Designing a nanobody against a carboxymuconolactone decarboxylase-like protein

The starting design is a 113-residue nanobody that sits against helices and loops of a carboxymuconolactone decarboxylase-like domain-containing protein from Pseudomonadota. All structures and binding effects here are computed estimates, and none has been tested experimentally.

Target sequence: MKKDESYERGRAMRFDMFGEPGVASLDHADDFSEPLQDLVTRLCFGDVWSRPGLDRKTRSMLTIAILVGQSRPDQLRNHINGALANGVTKEEIREILLHATLYVGLPAGTDSWRHAREALQAADAY

Starting nanobody: DVQLVESGGGLVQPGGSLRLSCAASESTSLIFSVAWYRQGPGEQRELVAVILSDGEANYADSVKGRFTISRDNAKNMVYLLMSNLRPEDTAVYYCNRIAGKPWGQGTQVTVSS

Structure prediction before any mutation:
């Protein structure tokens, strides 16, 4: 894995949003997982999340809405924590879920409310 | 996770002000987002404010306009300035990262009429 400027920005971003658990997969990557951790660290967080065109708070809001639509509860839980770290409030998360529910449909939408409640409770932010 | 230590609590009259401090108990910069939480008597702990590593801040509606979170990266400190305090602000205040463990001992703020 190339530890360039994108890597350093990406790792710092992961740590800022998710703490030590957020970089554990990166720091303990094996031969099989290293290409994924390179993509996530350098391209996702180092190159895209770090761009000034949208701030981190806005990027978290978009990410939550996408994950609701994909019905990805583990990723949604992680990004609820990341969004709180990026300054998204509980009230804003409620608005995102309400809005997304109209566009993704009630089954996926309503399931996401339960998953978000669980993540917020675990973060002591419900 | 880095252990954070809260200080600066005390007894204050309604309408008063108080500044809480949050420091790492061991060496290093607070290079991550830091949140202030509070827990009132018989209540669940609630998120009050968050400050990003670059200094951008966000607040719960209940404290918006009255509380200011700030950071001094040179001193490795995060602060919560509480103004226009009300009896309902009485709580133990904690700082931590989101979903962080363990919690510190907190600092007691008591607003008495």
């Amino acid at each position: 894995m190339k530890k360039d400027e994108s890597y350093e920005r990406g790792r710092a971003m992961r740590f800022d949003m998710f703490g030590e658990p957020g970089v554990a997969s990166l720091d303990h990557a094996d031969d099989f997982s290293e290409p994924l951790q390179d993509l996530v660290t350098r391209l996702c967080f180092g190159d895209v999340w770090s761009r000034p065109g949208l701030d981190r708070k806005t990027r978290s809001m978009l990410t939550i809405a996408i994950l609701v639509g994909q019905s990805r509860p583990d990723q949604l839980r992680n990004h609820i924590n990341g969004a709180l770290a990026n300054g998204v409030t509980k009230e804003e998360i409620r608005e995102i879920l309400l809005h997304a529910t109209l566009y993704v449909g009630l089954p996926a939408g309503t399931d996401s409310w339960r998953h978000a409640r669980e993540a917020l409770q675990a973060a002591d932010a419900y | 996770d880095v252990q954070l230590v809260e200080s600066g609590g005390g007894l204050v009259q309604p309408g008063g002000s108080l500044r809480l401090s949050c420091a790492a108990s061991e060496s290093t910069s607070l290079i991550f987002s830091v949140a202030w939480y509070r827990q009132g008597p018989g209540e669940q702990r609630e998120l009050v404010a968050v400050i990003l590593s670059d200094g951008e801040a966000n607040y719960a509606d209940s404290v918006k306009g009255r509380f200011t979170i700030s950071r001094d990266n040179a001193k490795n400190m995060v602060y919560l300035l509480m103004s226009n305090l009300r009896p309902e602000d009485t709580a133990v205040y904690y700082c931590n990262r989101i979903a962080g463990k363990p919690w510190g001992q907190g600092t007691q703020v008591t607003v008495s009429s």

Numbering is sequential along each chain, and every mutation is in the nanobody. Its CDR1 and CDR2 loops meet the target around Asp16 and Ala85, while CDR3 lies against the target's Asn81, Leu84, Ala85, Ala123 and Asp124. The nanobody's framework residues Tyr37 and Trp103 also touch that Asp124.

Should we expect S33A to leave binding intact, or change it? The prediction is a change for the better. In CDR1, Ser33 hydrogen-bonds through its hydroxyl to the target's Asp16 and Ala85 backbone. Ala33 gives up those bonds but keeps a backbone bond to Asp16 and packs against it. The binder's Leu52 gains contact with Asp16 and Ala85, and its Asp54 pairs with the target's Arg56, though its Asp1 loses a bond to the target's Glu20. Perhaps the smaller side chain lets the loops settle better. S33A is carried forward.

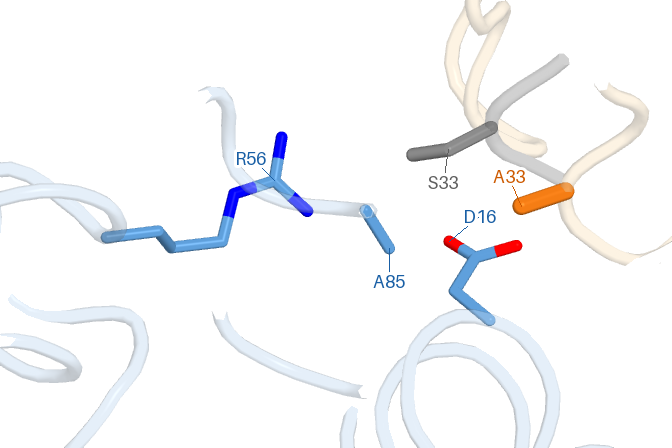
S33A with the target's Asp16, Arg56 and Ala85, showing the old side chain in gray, the new in orange and target residues in blue. These views use one predicted model apiece and draw its polar contacts as dashes; some don't hold up in repeat predictions, and the text doesn't count them.

Should A99M be considered a downgrade from the running best? Yes, it is a predicted downgrade. Ala99 in CDR3 rests on the target's Ala123, and methionine reaches Asn81 and Ala122 as well. Touching more does not help, possibly because the longer side chain crowds a snug spot. Ala99 stays.

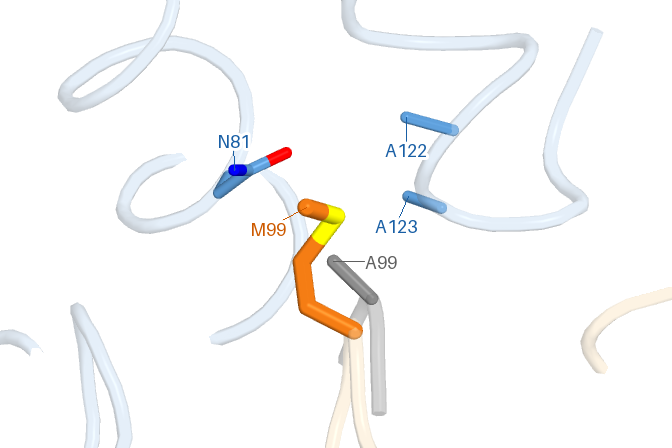
A99M beside the target's Asn81, Ala122 and Ala123.

Does L52Q strengthen the hold on the target? Yes, modeled binding is stronger. Leu52 in CDR2 only packs against the target's Asp16 and Ala85, whereas Gln52 hydrogen-bonds to Arg56 and the backbone of Asn86. An amide, which can both accept and donate hydrogen bonds, seems to suit this polar patch. The binder's Ala33 gains a backbone-to-backbone bond with Asp16 and contact with Ala85, while the Asp54 salt bridge is among the contacts lost. L52Q joins S33A in the running best.

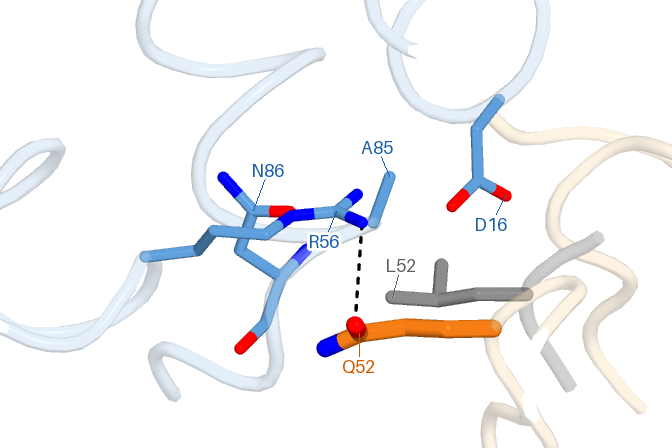
L52Q among the target's Asp16, Arg56, Ala85 and Asn86.

Will the target be bound less tightly after Q52P? Yes, far less tightly, according to the prediction. The bonds to the target's Arg56 and Asn86 disappear, and proline only grazes Asp16, Arg56 and Ala85. Its ring cannot replace the amide and may also constrain CDR2. Gln52 is kept.

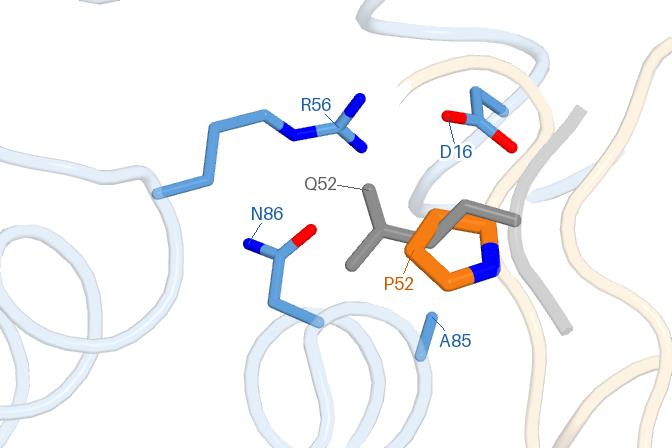
Q52P with the target's Asp16, Arg56, Ala85 and Asn86.

What is V50I likely to do to binding? Next to nothing is expected. Valine and isoleucine at this CDR2 position both lean on the target's Ala85, so the extra carbon appears to fit without adding anything useful. Val50 remains.

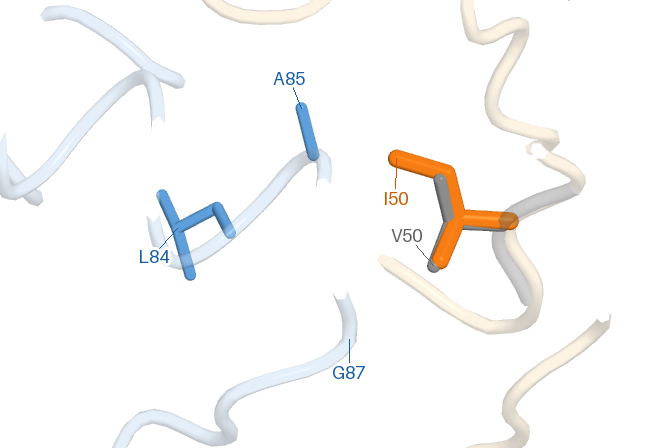
V50I near the target's Leu84, Ala85 and Gly87.

Does I98P weaken the interaction? Yes, the computed interaction is much weaker. Ile98 in CDR3 spans the target's Asn81, Leu84 and Ala85, but proline reaches only Ala85. The nanobody shifts, making some new contacts but losing the backbone-to-backbone bond from its Ala33 to Asp16 and the bond from its Tyr37 to Ala123. Isoleucine's reach probably helps seat the whole binder, and it is retained.

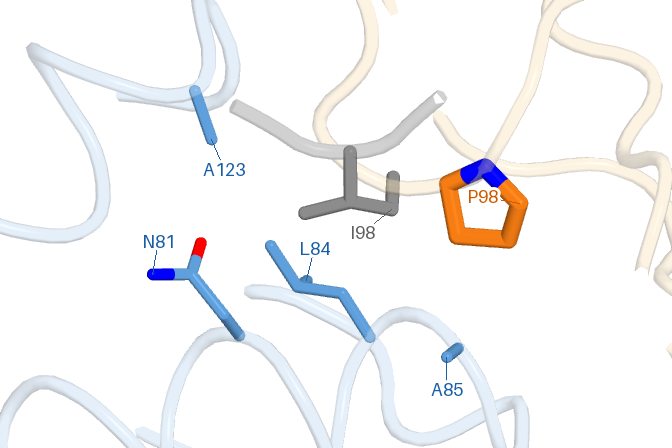
I98P with the target's Asn81, Leu84, Ala85 and Ala123.

Should we expect A99I to preserve binding, or alter it? It is predicted to make binding far worse. Where alanine lies against the target's Ala123, the isoleucine variant yields no reliable binding arrangement, so its contacts cannot be read. Bulk close to the backbone may be hard to accommodate here. The mutation is dropped.

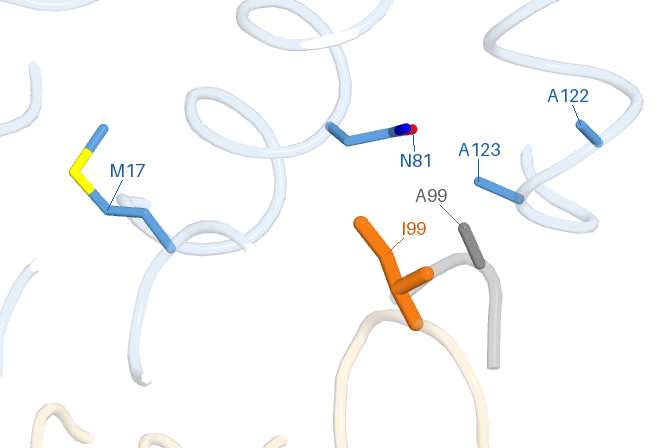
A99I with the target's Met17, Asn81, Ala122 and Ala123.

Is A99R a step down from the running best? Yes, a large one in the prediction. With arginine replacing the methyl group that meets the target's Ala123, the nanobody cannot be placed with confidence. A long, charged side chain is plausibly a poor match for so small a nonpolar contact. Alanine stays.

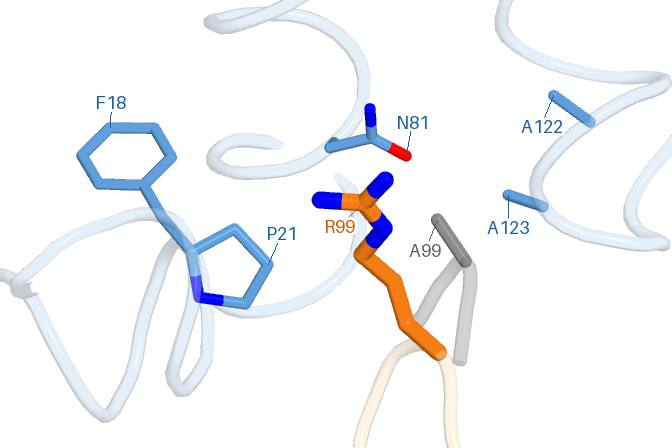
A99R with the target's Phe18, Pro21, Asn81, Ala122 and Ala123.

Does A99L strengthen the nanobody's grip? No, predicted binding gets weaker. Like methionine, leucine extends beyond the target's Ala123 to Asn81 and Ala122. Both cost less than isoleucine, perhaps because neither branches right beside the backbone, but both trail alanine. The running best is unchanged.

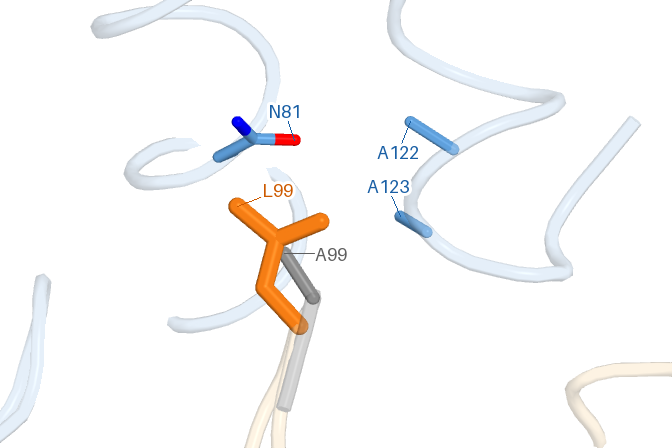
A99L beside the target's Asn81, Ala122 and Ala123.

Will the target be held less tightly after S53N? No, about equally tightly in the model. Ser53 in CDR2 hydrogen-bonds to the target's Asp16 through both backbone and side chain. Asparagine keeps the backbone bond and otherwise just packs against Asp16, which suggests that the hydroxyl's bond is dispensable. S53N is not adopted.

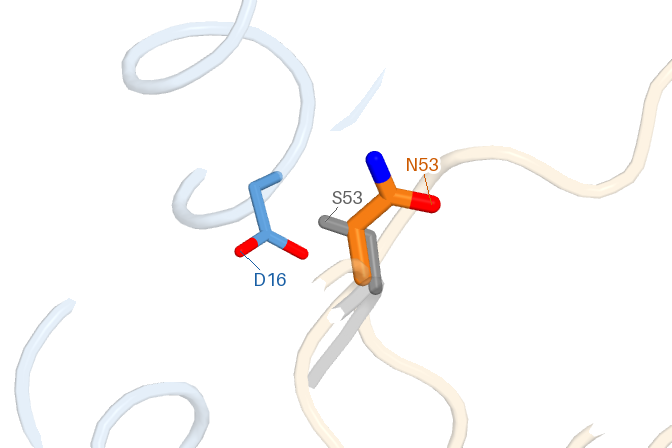
S53N next to the target's Asp16.

What is I98V likely to do to binding? It is expected to diminish it sharply. Valine still touches the target's Leu84 and Ala85 but no longer reaches Asn81. Proline loses that contact too, so filling the space toward Asn81 appears to matter, even when the difference is a single carbon. Ile98 stays.

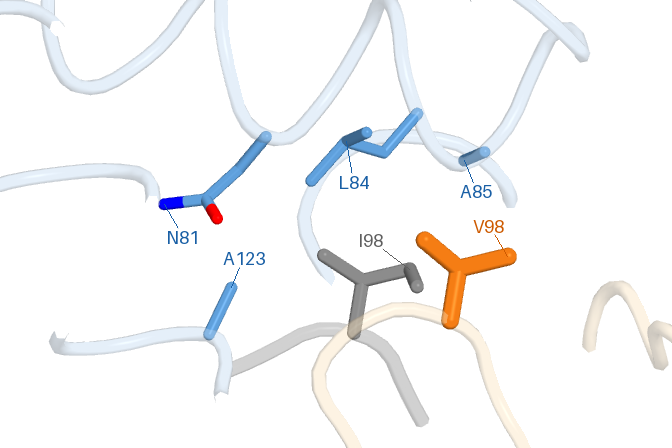
I98V with the target's Asn81, Leu84, Ala85 and Ala123.

Does I98D weaken the interaction with the target? Yes, the prediction is far worse, and no trustworthy complex emerges. Aspartate presumably cannot supply isoleucine's packing on the target's Asn81, Leu84 and Ala85, and burying its charge there would be costly. The mutation is set aside.

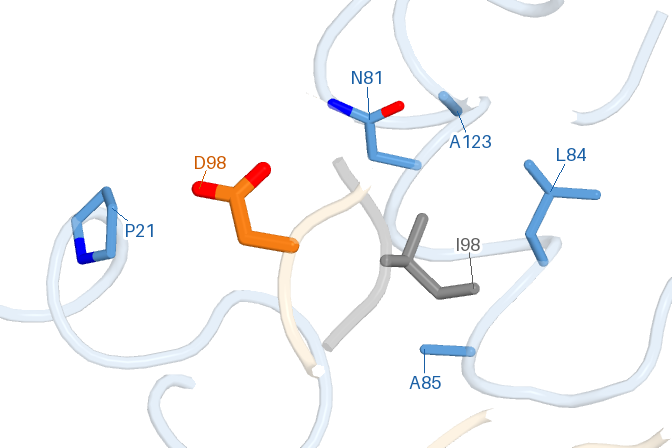
I98D laid onto the earlier design's pose, with the target's Pro21, Asn81, Leu84, Ala85 and Ala123.

Should we expect K101G to leave binding as it is? No, it is computed to change it greatly for the worse. Lys101 in CDR3 forms a salt bridge with the target's Asp124. Glycine makes no lasting contact, and the nanobody binds in a different pose. The charge pair probably anchors this edge of the interface, although glycine's flexibility could also unsettle the loop. Lys101 is kept.

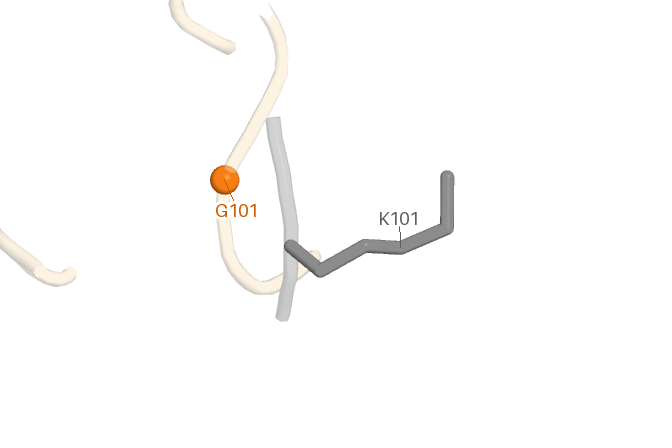
K101G with the old binder laid onto the new pose, and no target residue near enough to draw.

Should A99D count as a downgrade? Yes, a severe predicted downgrade. Alanine's contact with the target's Ala123 gives way to a model with no dependable placement. Negative charge fares as poorly as positive, and since the uncharged replacements also lose ground, limited room is the likeliest shared cause. Ala99 remains.

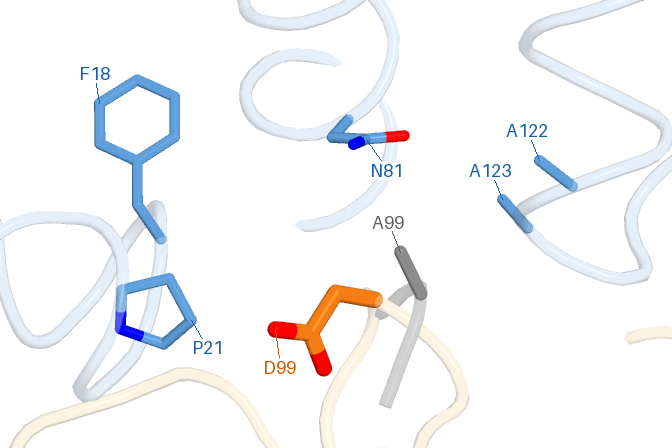
A99D laid onto the earlier design's pose, with the target's Phe18, Pro21, Asn81, Ala122 and Ala123.

Does S53A strengthen the hold on the target? Yes, it strengthens predicted binding. Alanine trades serine's side-chain bond to the target's Asp16 for packing while keeping the backbone bond, and the binder's Phe32 gains contact with Asp16. Asparagine makes the same trade without benefit, so alanine's advantage may lie in being small and cheap to remove from water. S53A enters the running best.

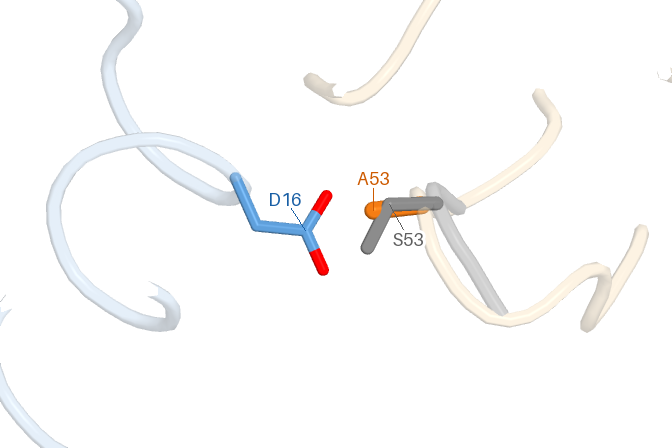
S53A next to the target's Asp16.

Will the target be bound less tightly after Q52H? Yes, much less tightly by prediction, with no convincing bound position. Gln52 packs against the target's Arg56 and hydrogen-bonds to it and to the Asn86 backbone. Histidine is polar too, but its stiff ring may be unable to reproduce that geometry. Glutamine stays.

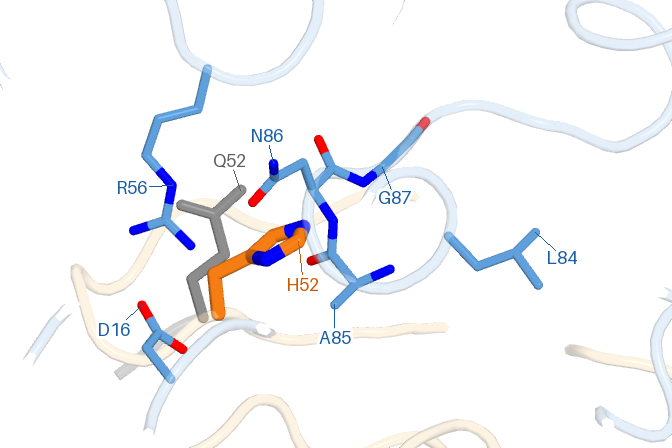
Q52H laid onto the earlier design's pose, with the target's Asp16, Arg56, Leu84, Ala85, Asn86 and Gly87.

The best design overall is S33A+L52Q+S53A, which is predicted to bind far better than the start, with a confidently modeled interface.

Its sequence is: DVQLVESGGGLVQPGGSLRLSCAASESTSLIFAVAWYRQGPGEQRELVAVIQADGEANYADSVKGRFTISRDNAKNMVYLLMSNLRPEDTAVYYCNRIAGKPWGQGTQVTVSS

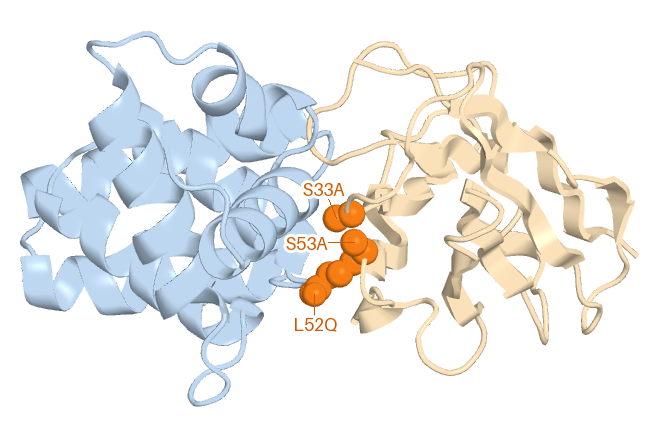
The whole final complex, with the target pale blue, the binder pale orange and the side chains that differ from the start as orange spheres.

Against this target, the predictions favor alanine at binder positions 33 and 53, leaving the backbone to hydrogen-bond with the target's Asp16. At 52 they favor glutamine, whose flexible amide links the target's Arg56 and Asn86, while valine and isoleucine serve about equally at 50. In CDR3 they favor isoleucine at 98 to cover the target's Asn81, Leu84 and Ala85, a small alanine at 99 against Ala123, and lysine at 101 to pair with Asp124. The binder's Phe32, Tyr37 and Trp103 also line the interface, but their importance is untested. The changes to avoid are proline or histidine at 52, a shorter or charged side chain at 98, anything larger than alanine at 99, and loss of the lysine at 101.